# Side-chain replacements in a minibinder against phosphoglycerate mutase

The target is a bacterial phosphoglycerate mutase.

Target sequence: MKKLLFFFLFAVLSLSGLNAQNILGTSDSATLIFVRHAEKADDGTRNPPLTKEGEARAERIKAMLKKAYSKVDAVYSTEYKRTELTALPTSKEFDLEIQSYDPRAPKVFIKKLVKDHQGEVVLIVGHSNTTPFLVNMVIGEEKFVQLDESAYDDVFIVKSKEVGKGTVEVKSSAIKK

Starting binder sequence: MTEEERHERLAELLRSADAEDFEALVALYREHDPGTSPAEARAYFPPGDDEIDVQVDILLAVVPDGVAALEEFRRRKRR

In silico complex, binder last:
């Protein structure tokens, strides 16, 4: 009886630690993980790096992905230092090159993402002004607006077989208190 | 005007922009990139956003005279 309770507790903790949908994945869907870049420095330049807080958030995003998925298959960033640095811990963890994309060509990029990454897990790092728009395009509805009050915390987990027909779950990269 | 001066001047204009200024910006952008929908253009240029450097880069990629155009719009609006 005590050994049965111990095994039951381990099974419950294992299931509660991982979303069964995330473990099993949808073998045909792309899993597209959208984030805004982490906290940018104020160093007087037009292309600032991250703060120490931003670097720590980039590491937390990598840790979240490593815990949730056995593999990340691709990493994308715009050509800004802050987005590249946010992507960097994940790219190093999974031995990936950071691929660039043009935020002014969202339709082309979203079609490529969904087509090329069926059955795969992909990180996409962008900006507060464009990231919600990319998510809305994949899911096919204007669910998220530019006035996102948690500009650094949101992790948009989007699953899609076809542009305009995706689903989204929002998680947080914030430190748990 | 140097490229650095152009970027800085445009950043100043966007930091002080009101809703009419942003609608003029959207219209100006779409004039020079007519394949961009109104919703896409508005997503690039949300008022009060802290990604001003991204907004400047997006605008100047298709509207190299963006400083002059926005300064003229604001002059007309004040009159």
């Amino acid at each position: 009886m005590k050994k049965l309770l111990f095994f039951f507790l381990f099974a419950v903790l294992s299931l509660s630690g991982l979303n069964a949908q995330n473990i099993l994945g949808t073998s045909d869907s792309a899993t597209l993980i959208f984030v805004r870049h982490a906290e940018k420095a104020d160093d007087g330049t037009r292309n600032p790096p991250l703060t120490k807080e931003g670097e720590a958030r980039a590491e937390r995003i990598k840790a979240m992905l490593k815990k949730a998925y056995s593999k990340v298959d691709a990493v994308y960033s715009t050509e800004y230092k802050r987005t590249e640095l946010t992507a960097l811990p994940t790219s190093k963890e999974f031995d990936l090159e950071i691929q660039s994309y043009d935020p002014r060509a969202p339709k082309v990029f979203i079609k490529k993402l969904v087509k090329d990454h069926q059955g795969e897990v992909v990180l996409i790092v962008g900006h507060s002004n464009t990231t919600p728009f990319l998510v809305n395009m994949v899911i096919g509805e204007e669910k998220f607006v530019q006035l996102d009050e948690s500009a650094y915390d949101d992790v948009f987990i989007v699953k899609s077989k076809e542009v305009g027909k995706g689903t989204v779950e929002v998680k947080s990269s914030a430190i748990k208190k | 005007m140097t490229e650095e001066e152009r970027h800085e001047r445009l950043a100043e204009l966007l930091r002080s922009a009101d809703a009419e200024d942003f609608e003029a910006l959207v219209a100006l952008y779409r004039e020079h990139d007519p394949g961009t929908s109104p919703a896409e253009a508005r997503a690039y240029f949300p008022p009060g956003d802290d990604e001003i450097d991204v907004q400047v880069d997006i605008l100047l990629a298709v509207v190299p005279d963006g400083v002059a155009a926005l300064e003229e719009f604001r002059r007309r609006k004040r009159r």

All structures and binding effects described here are computed, and would need to be confirmed by experiment.

## 1. Tyr44→Glu

If we introduce Tyr44→Glu, we see much looser predicted binding than with the parent sequence, the best design so far. In binder helix 3, Tyr44 hydrogen-bonds through its backbone to target Asn129. Glutamate has the same backbone, so the likely problem is the lost ring or the added charge. The mutant cannot be placed reliably on the target and is discarded.

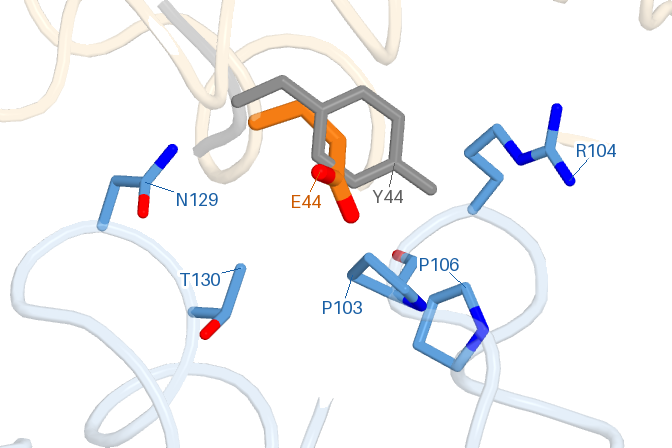
Tyr44→Glu, with the old side chain in gray, the new one in orange, and target residues including Pro103, Arg104 and Asn129 in blue. Throughout, dashed lines are the polar contacts of just the one model drawn; the text follows the consensus of the predictions, so the two can differ.

## 2. Ala43→Arg

As long as Ala43→Arg is included, the binder is expected to underperform the parent sequence. Ala43, in helix 3, rests against target Phe133. Arginine also reaches that ring, but binder Glu40 loses its own contact with it. A long, charged side chain may crowd a patch that a methyl group fits comfortably, and alanine stays.

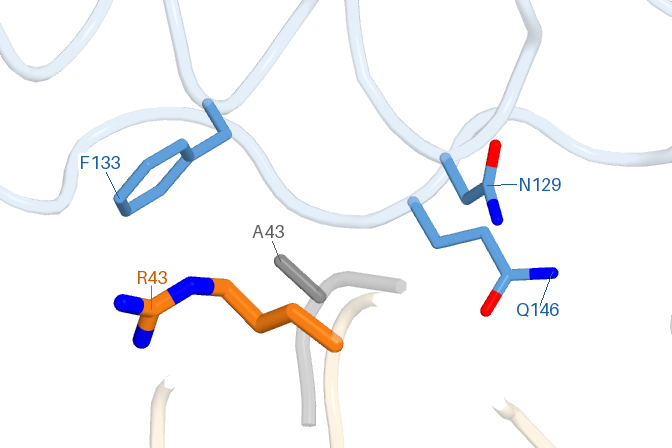
Ala43→Arg beside target Asn129, Phe133 and Gln146.

## 3. Pro46→Glu

Carrying Pro46→Glu, the binder is predicted to bind worse than the parent sequence. This loop proline lies against target Asn129 and Gln146, whereas glutamate only grazes Gln146. Proline is retained, and probably contributes both a packing surface and a restrained backbone.

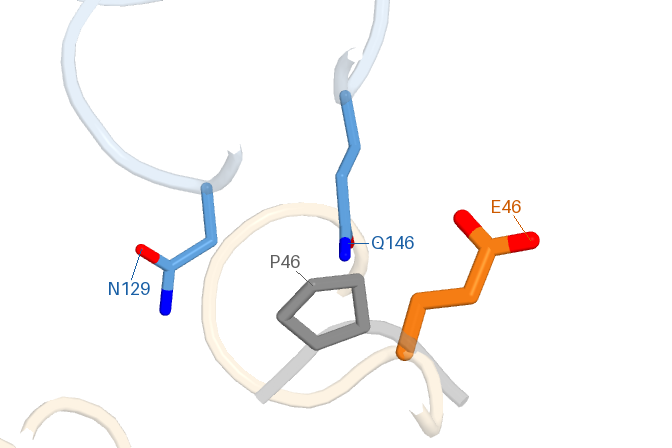
Pro46→Glu with target Asn129 and Gln146.

## 4. Asp57→Trp

Here is what Asp57→Trp does to this binder: it sharply lowers predicted affinity. Asp57, in helix 4, hydrogen-bonds to target Tyr80. Tryptophan cannot accept a hydrogen bond as a carboxylate does, and it may be too bulky here. The mutant yields no dependable bound structure to distinguish these causes, and is set aside.

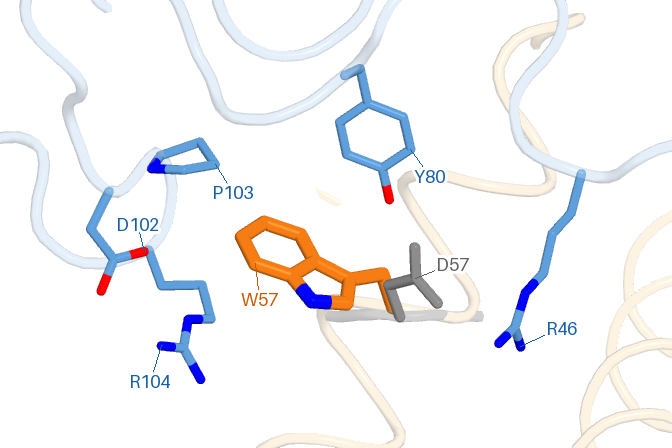
Asp57→Trp near target Arg46, Tyr80 and Arg104.

## 5. Glu51→Arg

For the binder in complex with the target, Glu51→Arg is computed to be a strongly affinity-reducing change. From the binder loop, Glu51 forms salt bridges with target Arg36 and Arg82 and hydrogen bonds with target His37 and His127. Arginine would bring positive charge into this already basic pocket, and repulsion plausibly explains why no convincing complex emerges. Glutamate remains.

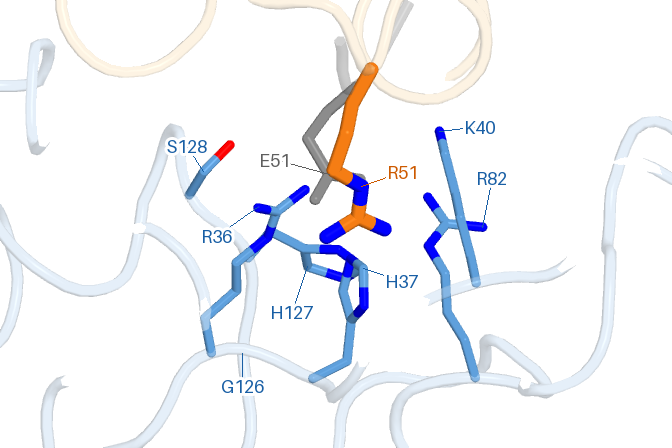
Glu51→Arg laid onto the parent's pose, among target Arg36, His37, Arg82 and His127.

## 6. Tyr44→Gln

If we introduce Tyr44→Gln, the modelled binding becomes looser. Glutamine loses the backbone hydrogen bond to target Asn129 and only brushes that residue and Phe133. A new hydrogen bond from binder Asp50 to target Tyr152 does not compensate, so tyrosine stays. Since glutamine is neutral, charge alone is unlikely to explain the preference at this position.

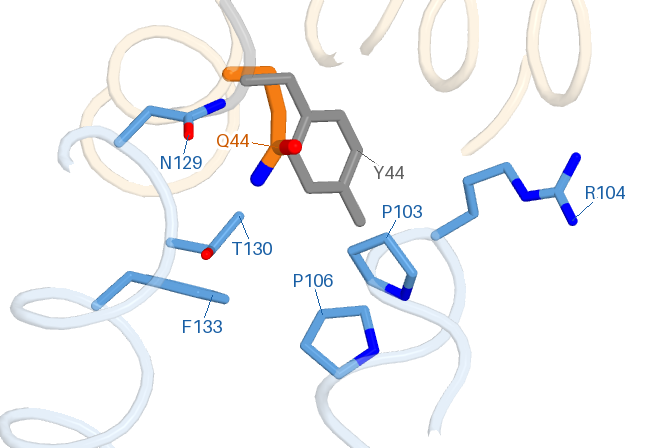
Tyr44→Gln with target Pro103, Asn129 and Phe133.

## 7. Tyr44→Arg

With Tyr44→Arg included, the binder is expected to fall short of the parent sequence. Arginine preserves the backbone hydrogen bond to target Asn129 and leans on target Pro106, while binder Asp49 gains a hydrogen bond to Asn129. These contacts do not explain the decline. Together with the glutamate and glutamine mutants, the result suggests that tyrosine, which is kept, fits better than a flexible polar chain.

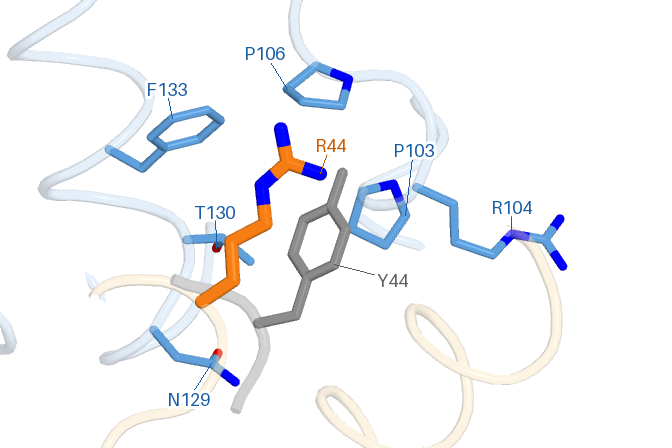
Tyr44→Arg near target Arg104, Pro106 and Asn129.

## 8. Asp49→Tyr

Carrying Asp49→Tyr, the binder has weaker predicted binding than the parent sequence. Asp49, in the loop, hydrogen-bonds to target Ser128, but tyrosine finds no lasting partner on the target. The replacement appears to give up a polar contact without putting the larger ring to use, and it is dropped.

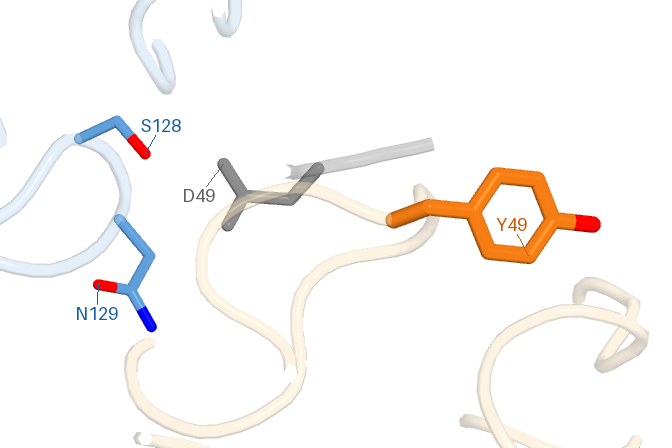
Asp49→Tyr beside target Ser128 and Asn129.

## 9. Asp53→Leu

The effect of Asp53→Leu is to lower computed affinity greatly. Asp53, in helix 4, forms a salt bridge with target Arg82, which also pairs with binder Glu51. Leucine branches like aspartate but is nonpolar, so the missing carboxylate is the likely cause. The mutant has no trustworthy binding geometry and is not carried forward.

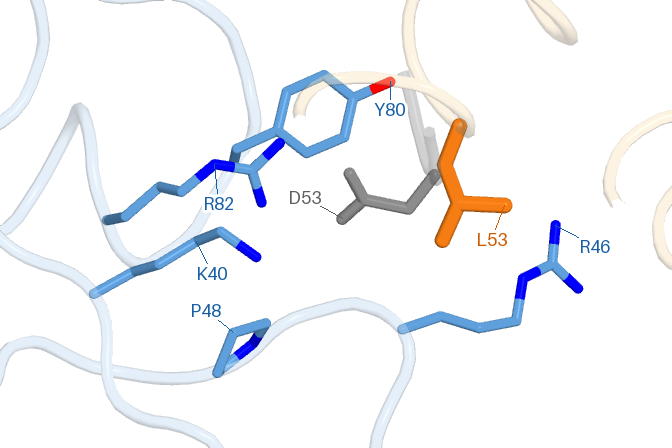
Asp53→Leu with target Arg46, Tyr80 and Arg82.

## 10. Val54→Phe

In the modelled complex, Val54→Phe is an affinity-enhancing change. Valine, in helix 4, contacts target Tyr80 and His127. Phenylalanine keeps these partners and extends to target Pro103, Asn129 and Thr130, apparently filling space that valine leaves open.

Nearby, binder Tyr44 gains a hydrogen bond to the backbone of target Pro103 and a contact with Arg104. Binder Glu40 trades its salt bridge with target Lys107 for packing against Pro106. This mutant becomes the parent sequence.

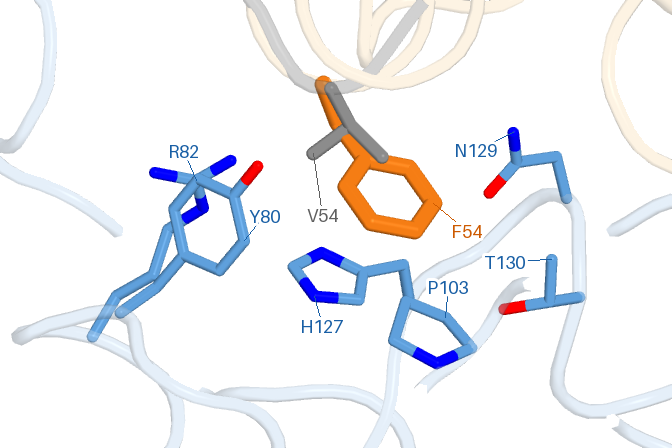
Val54→Phe among target Tyr80, Pro103, His127, Asn129 and Thr130.

## 11. His7→Arg

If we introduce His7→Arg, we see far looser predicted binding. His7, in helix 1, lies against target Arg46 and hydrogen-bonds to it. Arginine maintains the packing but substitutes a close approach of positive charges for that bond, which is probably repulsive.

Farther away, binder Glu51 loses its salt bridge with target Arg36 and its packing against His37, and binder Asp49 loses its bond to target Ser128. A new backbone hydrogen bond from binder Ala43 to target Asn129 does not make up the difference, and histidine stays.

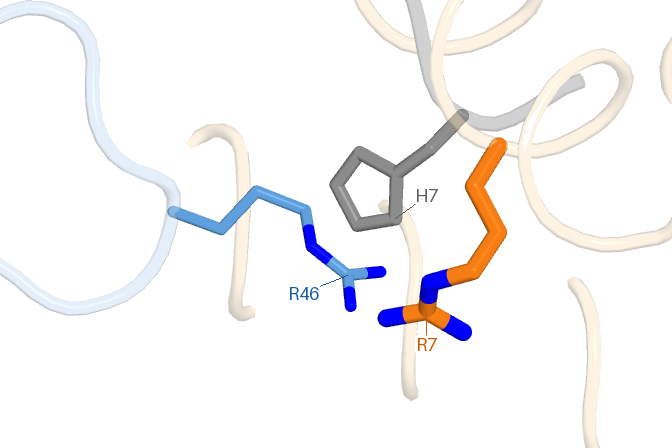
His7→Arg next to target Arg46.

## 12. Gly48→Val

As long as Gly48→Val is included, the binder is expected to outbind the parent sequence. The loop glycine has no persistent target contact, and valine only skims target Ser128, so direct packing explains little. A β-branched residue may instead limit the loop's flexibility.

Binder Glu51 gains a hydrogen bond to the backbone of target Ser128, while binder Asp49 loses its bond to that serine. Target Arg46 gains packing from binder Glu4 and loses it from binder Asp53. The parent sequence now carries both Val48 and Phe54.

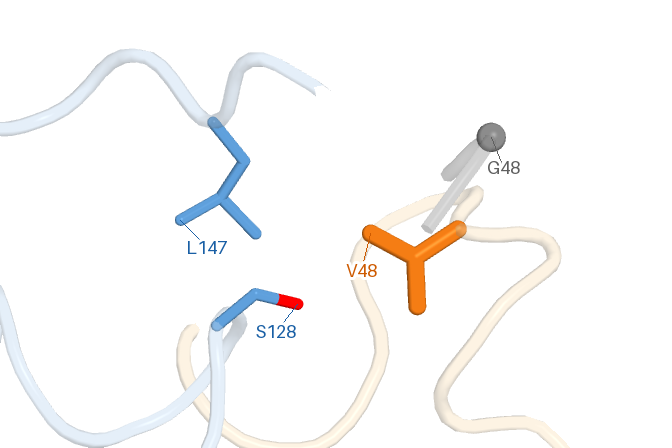
Gly48→Val with target Ser128 and Leu147.

## 13. Tyr44→Phe

Carrying Tyr44→Phe, the binder is predicted to bind far worse than the parent sequence. In the current parent, the tyrosine hydroxyl hydrogen-bonds to the backbone of target Pro103 and Arg104. Phenylalanine lacks that group and merely rests against them, although it keeps the contacts with target Asn129 and Thr130.

Other contacts shift too, including a loss of packing between binder Pro46 and target Asn129. Since the hydroxyl is the only chemical difference, its hydrogen bonds are probably central to this site. Tyrosine is retained.

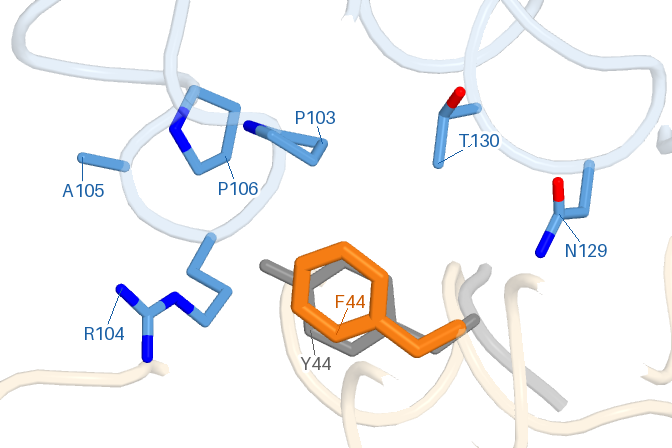
Tyr44→Phe beside target Pro103, Arg104, Asn129 and Thr130.

## 14. Glu51→Asp

Here is what Glu51→Asp does: it lowers computed affinity steeply. Aspartate preserves the salt bridges with target Arg36 and Arg82 and the hydrogen bonds with His37 and His127, and even adds a bond to Ser128. However, it no longer packs against target His37 or Asn129, and binder Pro46 and Phe54 also lose their packing with Asn129.

A side chain shorter by one methylene may reach its charged partners only at the expense of the surrounding fit. The parent keeps glutamate.

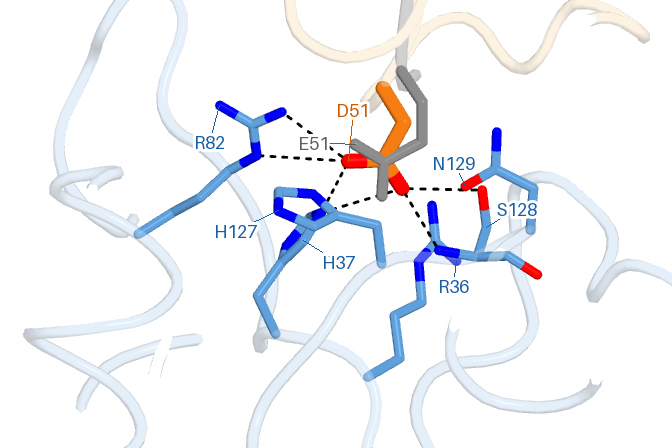
Glu51→Asp among target Arg36, His37, Arg82, His127 and Asn129.

## 15. His7→Arg with Val48 present

For the binder that now contains Val48, His7→Arg is predicted to be an affinity-reducing change. Arginine again brings like charge close to target Arg46, which loses its packing with binder Glu4 and a salt bridge with binder Asp57. Binder Asp50 gains a backbone hydrogen bond to target Glu149. The penalty is milder than before, but its recurrence supports repulsion as the cause, and the replacement is rejected.

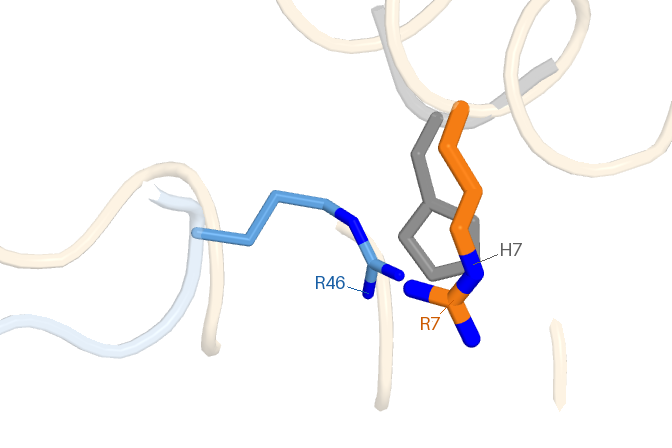
His7→Arg shown with target Arg46.

## 16. Gln55→Ala

If we introduce Gln55→Ala, the predicted binding loosens. Gln55, in helix 4, makes only glancing contact with target Asn129, and alanine has no stable contact. Binder Tyr44 loses its hydrogen bond to target Arg104, and binder Pro46 its packing against Asn129, while the loop gains backbone hydrogen bonds to target Gln146. Glutamine may therefore help position its neighbours, and it stays.

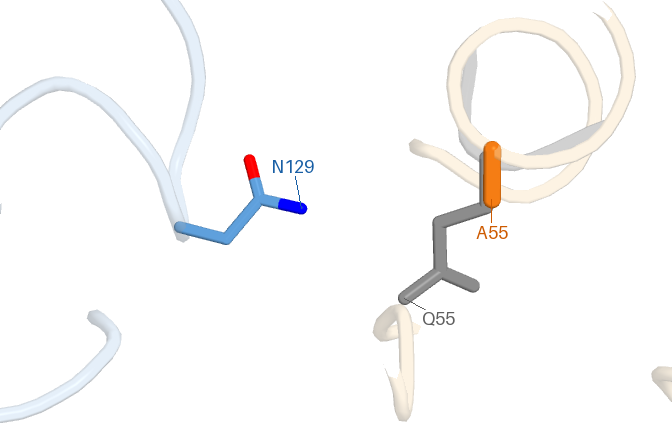
Gln55→Ala near target Asn129.

## The resulting design

The best design combines Val54→Phe and Gly48→Val. It is predicted to bind far better than the starting sequence, and its interface is modelled with confidence.

Final binder sequence: MTEEERHERLAELLRSADAEDFEALVALYREHDPGTSPAEARAYFPPVDDEIDFQVDILLAVVPDGVAALEEFRRRKRR

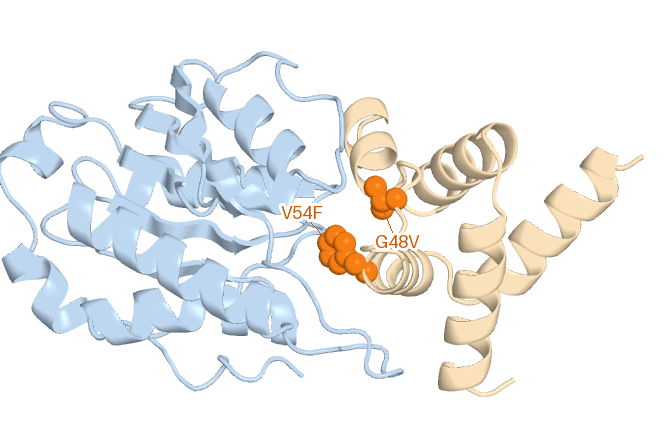
The whole final complex, with the target in pale blue, the binder in pale orange, and the Val48 and Phe54 side chains as orange spheres.

## What this target asks of a binder

The predictions favor acidic side chains facing the target's basic pocket. Binder Glu51 needs both its charge and its length to fit among target Arg36, His37, Arg82 and His127. Binder Asp53 also pairs with Arg82, and binder Asp57 engages target Tyr80 and Arg46. At binder position 7, Arg46 suits a hydrogen-bonding histidine better than another arginine.

Beside this pocket, the favored binder has phenylalanine at 54 for broad packing and tyrosine at 44, with its hydroxyl reaching the target backbone. It keeps a small alanine at 43, along with Pro46, Val48 and Gln55, which may help hold the interface in shape.

The changes to avoid are positive charge near the target's arginines, large or nonpolar residues in place of the aspartates at binder positions 49, 53 and 57, and even seemingly conservative trimming of Tyr44 or Glu51.